Engineer: Which surface of the target does this antibody Fv cover?

Analyst: It covers helices, strands and a loop of the photolyase/cryptochrome alpha/beta domain of mouse Cryptochrome-1, where charged side chains mix with hydrophobic ones. All structures and binding changes here are computed predictions, not observations.

Engineer: The target sequence is: VNAVHWFRKGLRLHDNPALKECIQGADTIRCVYILDPWFAGSSNVGINRWRFLLQCLEDLDANLRKLNSRLFVIRGQPADVFPRLFKEWNITKLSIEYDSEPFGKERDAAIKKLATEAGVEVIVRISHTL

The starting Fv is: VH: QVQLQESGPGLVAPSQSLSITCTVSGFSLTKYQVNWVRQPPGKGLEWLGMILYNGNTEYNSALKSRLSISKDNSKSQVFLKMNSLHTDDTARYYCARQFLQFLDYWGQGTTLTVSS VL: DIVLTQSPASLSASVGETVTITCRASGNFFNNLAWYQQKQGKSPQLLVYYIDILEDGVPSRFSGSGSGTQYSLKINSLQPEDFGSYYCQHDNFRPLTFGGGTKLEIK

Structure prediction before any mutation:
């Protein structure tokens, strides 16, 4: 089983139910963060918040490297990126944390549809921490 | 402000060893990785290796047998050592800080000439 | 390992022109491409990362684009200070690799 865990809001390894379940039974796990042009390149994002995001991604990657892994930070829209990842990495499982925001729900519904079309099982779990 | 500065011997004879020190300021070696890159005269950039925040190292496979990278976190220093020098090792040697997958701050570089 | 091939190797252009430098990868990687500018006698400086994100202080006349195996750096309205060499770079879950460089000379 080849799995991908898609980080969005919960940029952490601990207290991550979706990540823990993704690890179960997986032969490979790759961790991904998508730099969506809307968020990462938008003039609506202040420079301090942009810098904070990049530092959080660096910290997450450093923690993953302690486990002989890494964070794949990928520039693009999720709907364009994931079909390519599913095919090129022979992915059968996609893991995400539930996102209750309306934009996140719509985005996640679109990605779930693409995953179903590619034969990829989607694992969604709720985190109760901030 | 982030700064990196290389210092080395300048001129070394063939078959000898090189030791270059990168002294950093404005960031902690316990939080950031540092890379070594060289540039032969009139040529492009060649990545040599890196040292991760935890002390693990990665090397250019073509040069791995001759390279050693180490650091001293408390002195804010990273060390590059290269054995069995030959004239093709003549280059400007840089240290650079890694941010994510890229090198956001570079030292001024130090020139090594390998000549008999 | 993925090899990065830059073209052209050298380019002459006049102030005010628009130029494009290309970087072609020998295999697919996941959009982790950066561009560095090196002015004569100076250290390289990060110019663009993640294909099209400009580093702080980089003028908006610079832009990056591309996907898959083909990437470009475009400089609109070329200025005298843009003279120098440009390098592309990737990190495809492997140690860093640089392209061979493009030397931009002002006519």
């Amino acid at each position: 089983v080849n799995a991908v865990h898609w980080f969005r809001k919960g940029l952490r390894l601990h207290d991550n139910p979706a990540l823990k379940e993704c690890i179960q039974g997986a032969d490979t796990i790759r961790c991904v963060y998508i730099l969506d042009p809307w968020f990462a390149g938008s003039s609506n994002v202040g420079i301090n918040r942009w810098r904070f995001l990049l530092q959080c991604l660096e910290d997450l990657d450093a923690n993953l490297r302690k486990l002989n892994s890494r964070l794949f930070v990928i520039r693009g829209q999720p709907a364009d990126v994931f079909p390519r990842l599913f095919k090129e990495w022979n992915i059968t499982k996609l893991s995400i944390e539930y996102d209750s925001e309306p934009f996140g729900k719509e985005r996640d519904a679109a990605i779930k549809k693409l995953a179903t079309e590619a034969g990829v099982e989607v694992i969604v779990r709720i985190s109760h921490t901030l | 402000q982030v700064q990196l500065q290389e210092s080395g011997p300048g001129l070394v004879a063939p078959s000898q060893s090189l030791s270059i020190t990168c002294t950093v300021s404005g960031f902690s070696l316990t939080k950031y990785q540092v890379n070594w890159v060289r540039q032969p005269p009139g040529k492009g950039l060649e990545w040599l290796g890196m040292i991760l925040y935890n002390g693990n190292t990665e090397y250019n496979s073509a040069l791995k047998s001759r390279l050693s990278i180490s650091k001293d976190n408390s002195k804010s220093q990273v060390f590059l050592k290269m054995n069995s020098l030959h004239t093709d090792d003549t280059a400007r040697y840089y240290c650079a800080r890694q941010f994510l997958q890229f090198l956001d701050y570079w030292g001024q570089g130090t020139t090594l000439t390998v000549s008999s | 390992d993925i090899v990065l091939t830059q073209s052209p190797a050298s380019l002459s252009a006049s102030v005010g022109e628009t130029v494009t430098i290309t970087c072609r990868a020998s295999g697919n990687f996941f959009n982790n491409l950066a561009w560095y500018q090196q002015k004569q006698g100076k250290s390289p400086q990060l110019l663009v990362y993640y294909i099209d994100i400009l580093e702080d202080g980089v003028p908006s006349r610079f832009s990056g684009s591309g996907s898959g195996t083909q990437y470009s750096l475009k400089i609109n309205s070329l200025q005298p200070e843009d003279f120098g060499s440009y390098y592309c770079q990737h990190d495809n879950f492997r140690p860093l690799t640089f392209g061979g460089g493009t030397k931009l000379e002002i006519k």

With each chain numbered sequentially, what sits where?

Analyst: VH loops lie against the target helix running through Leu54, Glu58 and Arg65. VL reaches target Trp50 and Arg51, the stretch from Arg70 to Arg75, and the helix from Arg84 to Trp89. Each mutant is compared with the reference, the best design so far.

Engineer: What happens to affinity when VH Q33M and VH F99L are introduced?

Analyst: Predicted affinity rises, and this mutant becomes the reference. In CDR-H1, Gln33 has no lasting contact, whereas Met33 rests against target Arg65, whose long aliphatic stem suits a flexible nonpolar partner. In CDR-H3, Leu99 keeps the phenylalanine's contacts with target Leu54 and Glu58. Target Arg51 also trades its salt bridge with VL Asp56 for one with VH Asp104. The methionine contact may help, but neither swap appears alone.

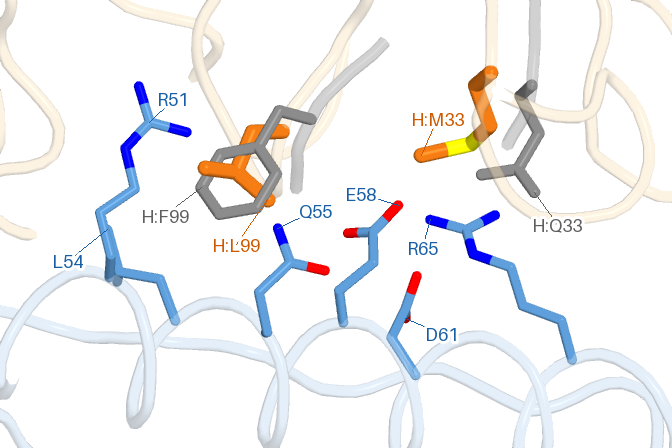
VH Q33M and F99L near target Leu54, Glu58 and Arg65, with old side chains gray, new ones orange and target residues blue. Only one of the repeated predictions is pictured each time, with dashes for its possible hydrogen bonds; the description keeps to bonds found in a majority of the models.

Engineer: How does VH L99Y with VL D56T compare with the reference?

Analyst: It falls short in the prediction, and the Fv docks differently. Tyr99 leaves target Leu54 and Glu58 to lie against Arg84 and hydrogen-bond to the Val81 backbone. In CDR-L2, Thr56 loses the aspartate's contact with target Ile47. The tyrosine's hydroxyl may fit the original site poorly, though the rearrangement obscures the cause.

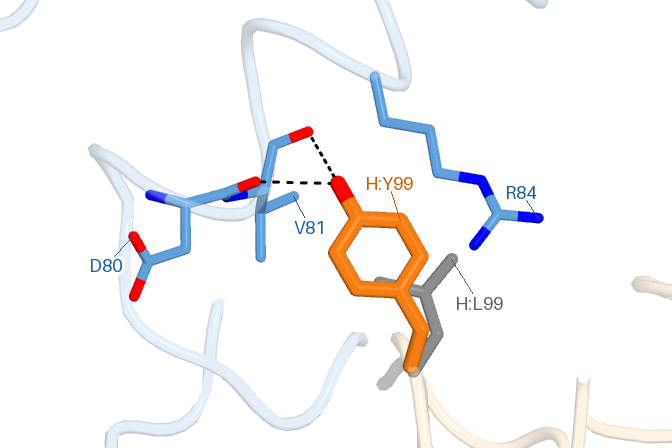
VH L99Y near target Asp80, Val81 and Arg84, with the old binder laid onto the new pose.

Engineer: Is it correct that VH Y32D with VL N31K outperforms the reference?

Analyst: No, it is predicted to do far worse, with no reliable placement on the target. In the reference, VH Tyr32 hydrogen-bonds to target Gln55, and Asn31 of CDR-L1 to the backbone of target Arg75. Repulsion is plausible at both sites, since the aspartate would be near target Glu58 and the lysine near Arg75.

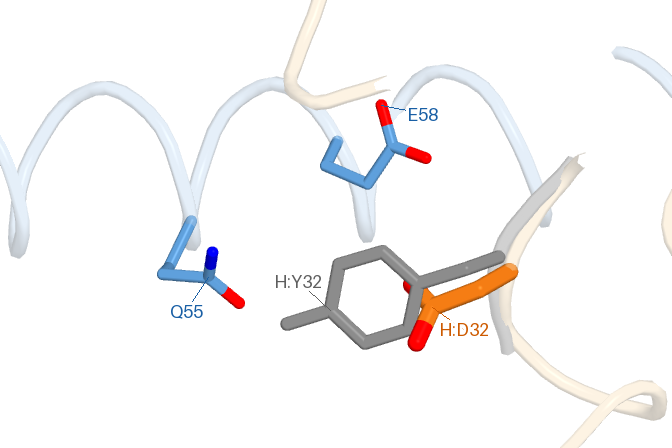
VH Y32D near target Gln55 and Glu58, with the mutant laid onto the earlier pose.

Engineer: What do VL N28Y and VL I53Y do to affinity?

Analyst: Computed affinity falls sharply. Asn28 of CDR-L1 only grazes target Arg84, but Ile53 of CDR-L2 nestles against Trp50 and Arg75. The Fv shifts, neither tyrosine finds a lasting contact, and the salt bridge from VH Asp104 to target Arg51 breaks. A ring may be too bulky where the isoleucine fits.

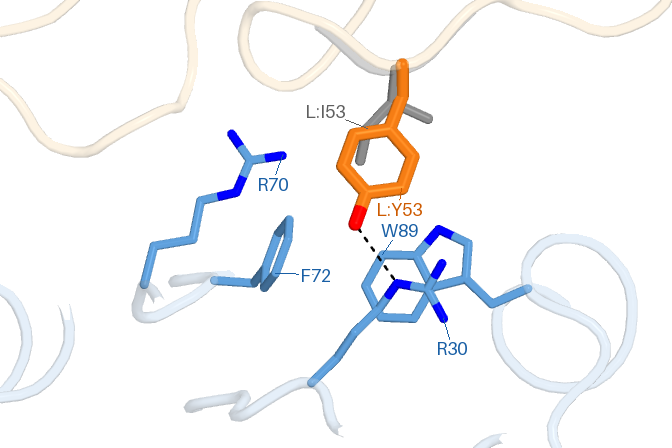
VL I53Y with target Arg30, Arg70, Phe72 and Trp89, the old binder laid onto the new pose.

Engineer: How does VL N32V with VL I51W compare?

Analyst: It falls far short in the model. Asn32 of CDR-L1 brushes target Val73, Ile74 and Arg75, while the valine brushes only Val73. In CDR-L2, Trp51 leans on Arg75 more fully than the isoleucine does, but VL Asn31 stops leaning on it and VL Phe93 loses its backbone hydrogen bond to target Arg70. Added bulk or lost polarity may unsettle the loops along this strand.

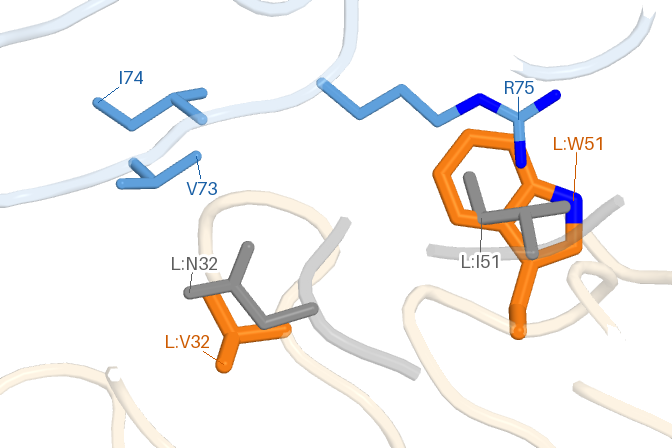
VL N32V and I51W beside target Val73, Ile74 and Arg75.

Engineer: Does VL D52N with VL F93N outperform the reference?

Analyst: No, it is predicted to underperform. At position 52 in CDR-L2, the salt bridge to target Arg75 becomes a neutral hydrogen bond. In CDR-L3, Phe93 covers target Arg70 and Phe72, whereas the small, polar asparagine only skims Arg70. Lost charge pairing and lost aromatic surface could each contribute.

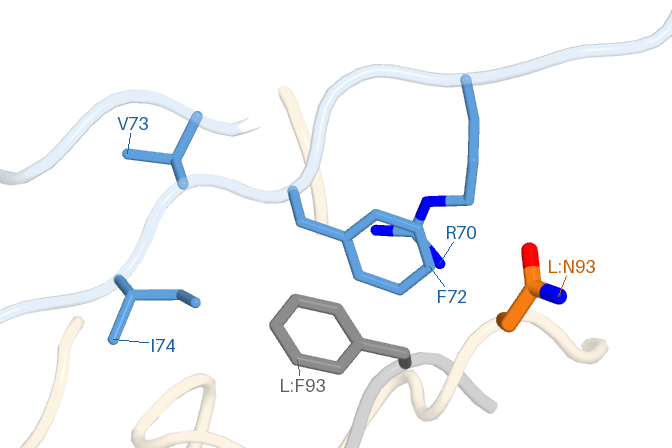
VL F93N beside target Arg70, Phe72, Val73 and Ile74.

Engineer: What happens to affinity with VL N31T and VL N32K?

Analyst: It is predicted to drop steeply, and no trustworthy docking emerges. Both asparagines border the target strand, with Asn31 bonded to the Arg75 backbone. Threonine may not reach that backbone, and lysine would bring positive charge close to the arginine.

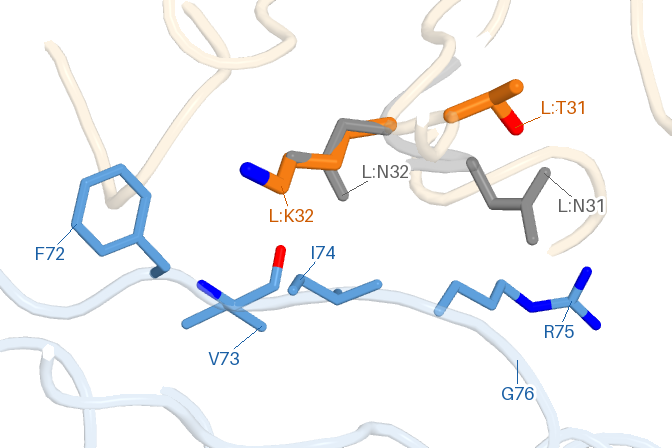
VL N31T and N32K beside target Phe72 through Gly76.

Engineer: How does VH D104A with VL Y50E measure up?

Analyst: It falls far below the reference in the prediction, and its position is uncertain. Alanine cannot keep the salt bridge from CDR-H3 to target Arg51. Tyr50 of CDR-L2 spreads over target Leu35, Val73 and Arg75, and although glutamate might suit the arginine, it is probably a poor cover for the hydrophobic residues.

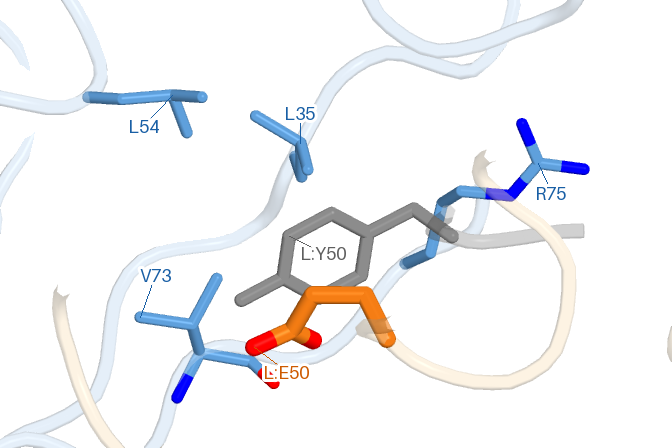
VL Y50E among target Leu35, Leu54, Val73 and Arg75.

Engineer: Is it correct that VH Y53R with VL D56Y binds better?

Analyst: No, predicted binding is far weaker. Tyr53 of CDR-H2 hydrogen-bonds to target Glu58 and Asp61 and lies against Ala62 and Arg65. Arginine gains a salt bridge to target Asp59 and a bond to the Glu58 backbone, but gives up Asp61 and Arg65. VL Tyr56 keeps the contact with target Ile47, so the lost VH ring is the likelier cause.

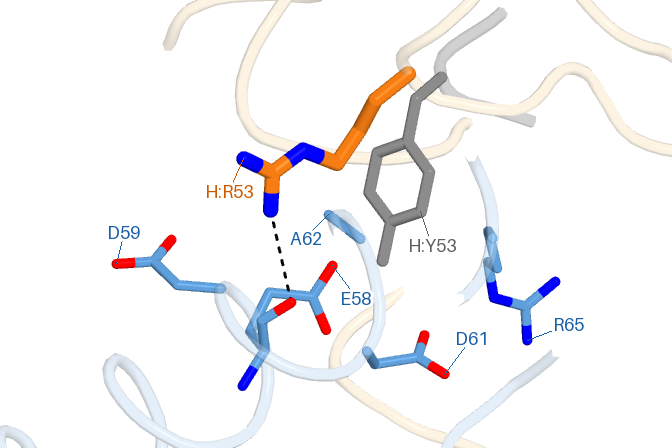
VH Y53R among target Glu58, Asp59, Asp61, Ala62 and Arg65.

Engineer: What do VL F29E and VL D56V do to affinity?

Analyst: Predicted affinity holds about steady, so the reference stays. Position 29 in CDR-L1 loses its backbone hydrogen bond to target Arg84, leaving a glancing contact. Val56 touches target Arg51 as well as Ile47, and VL Tyr50 gains a backbone hydrogen bond with target Arg75. Either these positions are tolerant or the changes cancel.

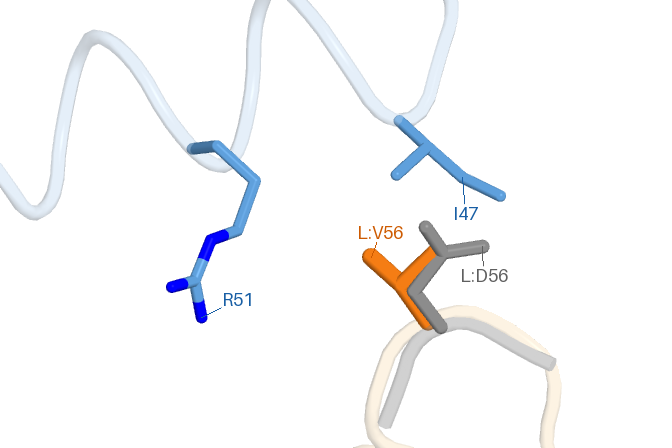
VL D56V beside target Ile47 and Arg51.

Engineer: How does VH L52R with VH D104E compare?

Analyst: It falls well short, by a large predicted margin. Leu52 of CDR-H2 rests on target Arg65, and the swap sets positive charge against positive charge there. Neighboring VH Tyr53 also loses its hydrogen bond to target Asp61. Glu104 preserves the salt bridge to target Arg51, making repulsion the more plausible explanation.

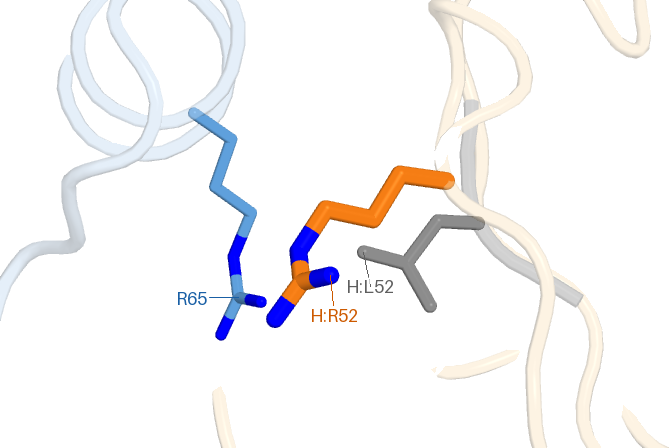
VH L52R beside target Arg65.

Engineer: Does VL N28D with VL D52R beat the reference?

Analyst: No, it is computed to be far worse. Asp28 gains a salt bridge to target Arg84, but Arg52 replaces the one to Arg75 with like charges side by side, and VL Ile53 slips off Arg75. Together with the D52N mutant, this suggests that position 52 needs its negative charge.

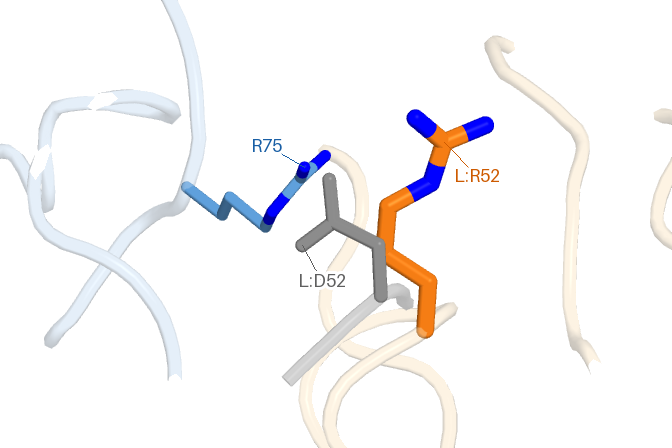
VL D52R beside target Arg75.

Engineer: What happens to affinity when VH L99F and VL F30I go in?

Analyst: It stays about level in the model, and neither swap is kept. The restored Phe99 touches target Leu54, Gln55 and Glu58. In CDR-L1, Ile30 retains target Ile74, Leu85 and Trp89 while giving up Arg84 and Glu88. Both sites seem to accept either an aromatic or an aliphatic hydrophobe.

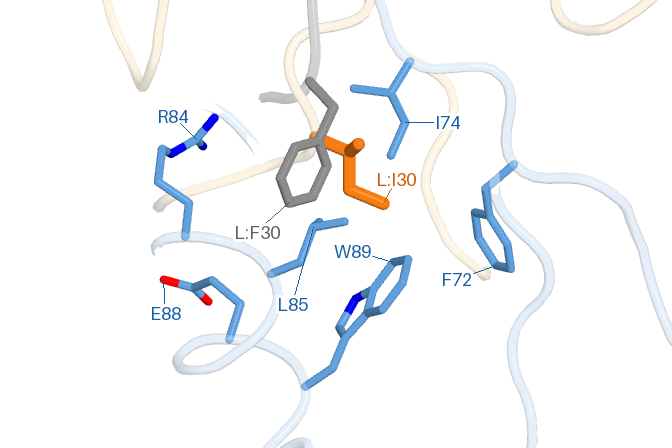
VL F30I among target Phe72, Ile74, Arg84, Leu85, Glu88 and Trp89.

Engineer: How does VH Y32K with VL L33V compare?

Analyst: It is predicted to outperform the reference and takes its place. VH Lys32 exchanges the tyrosine's hydrogen bond to target Gln55 for a salt bridge with Glu58, and VL Asp56 regains target Arg51. VL position 33 has no lasting target contact either way. Charge pairing would fit the opposite result with Y32D, though neither VH swap is isolated.

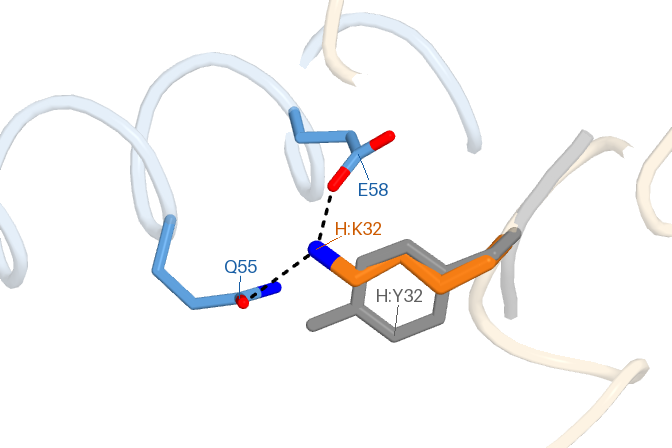
VH Y32K beside target Gln55 and Glu58.

Engineer: Which design is best overall?

Analyst: The one carrying VH Y32K, Q33M and F99L with VL L33V. Its predicted binding is far better than the starting Fv's, with moderate confidence in the interface.

Its sequence is: VH: QVQLQESGPGLVAPSQSLSITCTVSGFSLTKKMVNWVRQPPGKGLEWLGMILYNGNTEYNSALKSRLSISKDNSKSQVFLKMNSLHTDDTARYYCARQLLQFLDYWGQGTTLTVSS VL: DIVLTQSPASLSASVGETVTITCRASGNFFNNVAWYQQKQGKSPQLLVYYIDILEDGVPSRFSGSGSGTQYSLKINSLQPEDFGSYYCQHDNFRPLTFGGGTKLEIK

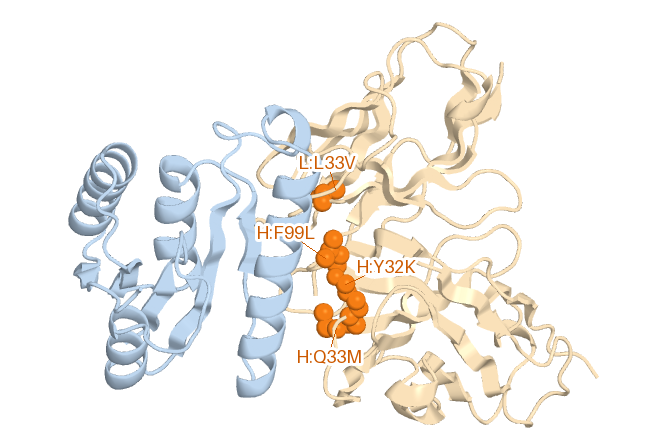
The final complex, with the target pale blue, the binder pale orange and side chains that differ from the start as orange spheres.

Engineer: So what does this target want from a binder?

Analyst: Judging from paired swaps, the predictions favor complementary charges beside well-fitted hydrophobic contacts. In VH, that means Lys32 facing target Glu58, Met33 against Arg65, Tyr53 over Asp61 and Ala62, and nonpolar residues at 99 and 100. In VL, it means Asp52 facing target Arg75, Tyr50 over Leu35 and Val73, a compact Ile53 against Trp50, asparagines at 31 and 32 along the strand, a hydrophobe at 30 and a ring at 93 against Phe72. VL positions 29 and 56 look more forgiving.

The predictions argue against positive charge beside target Arg65 or Arg75, negative charge beside Glu58, bulky rings at VL 51 or 53, and giving up a well-seated aromatic for a charged or small polar side chain.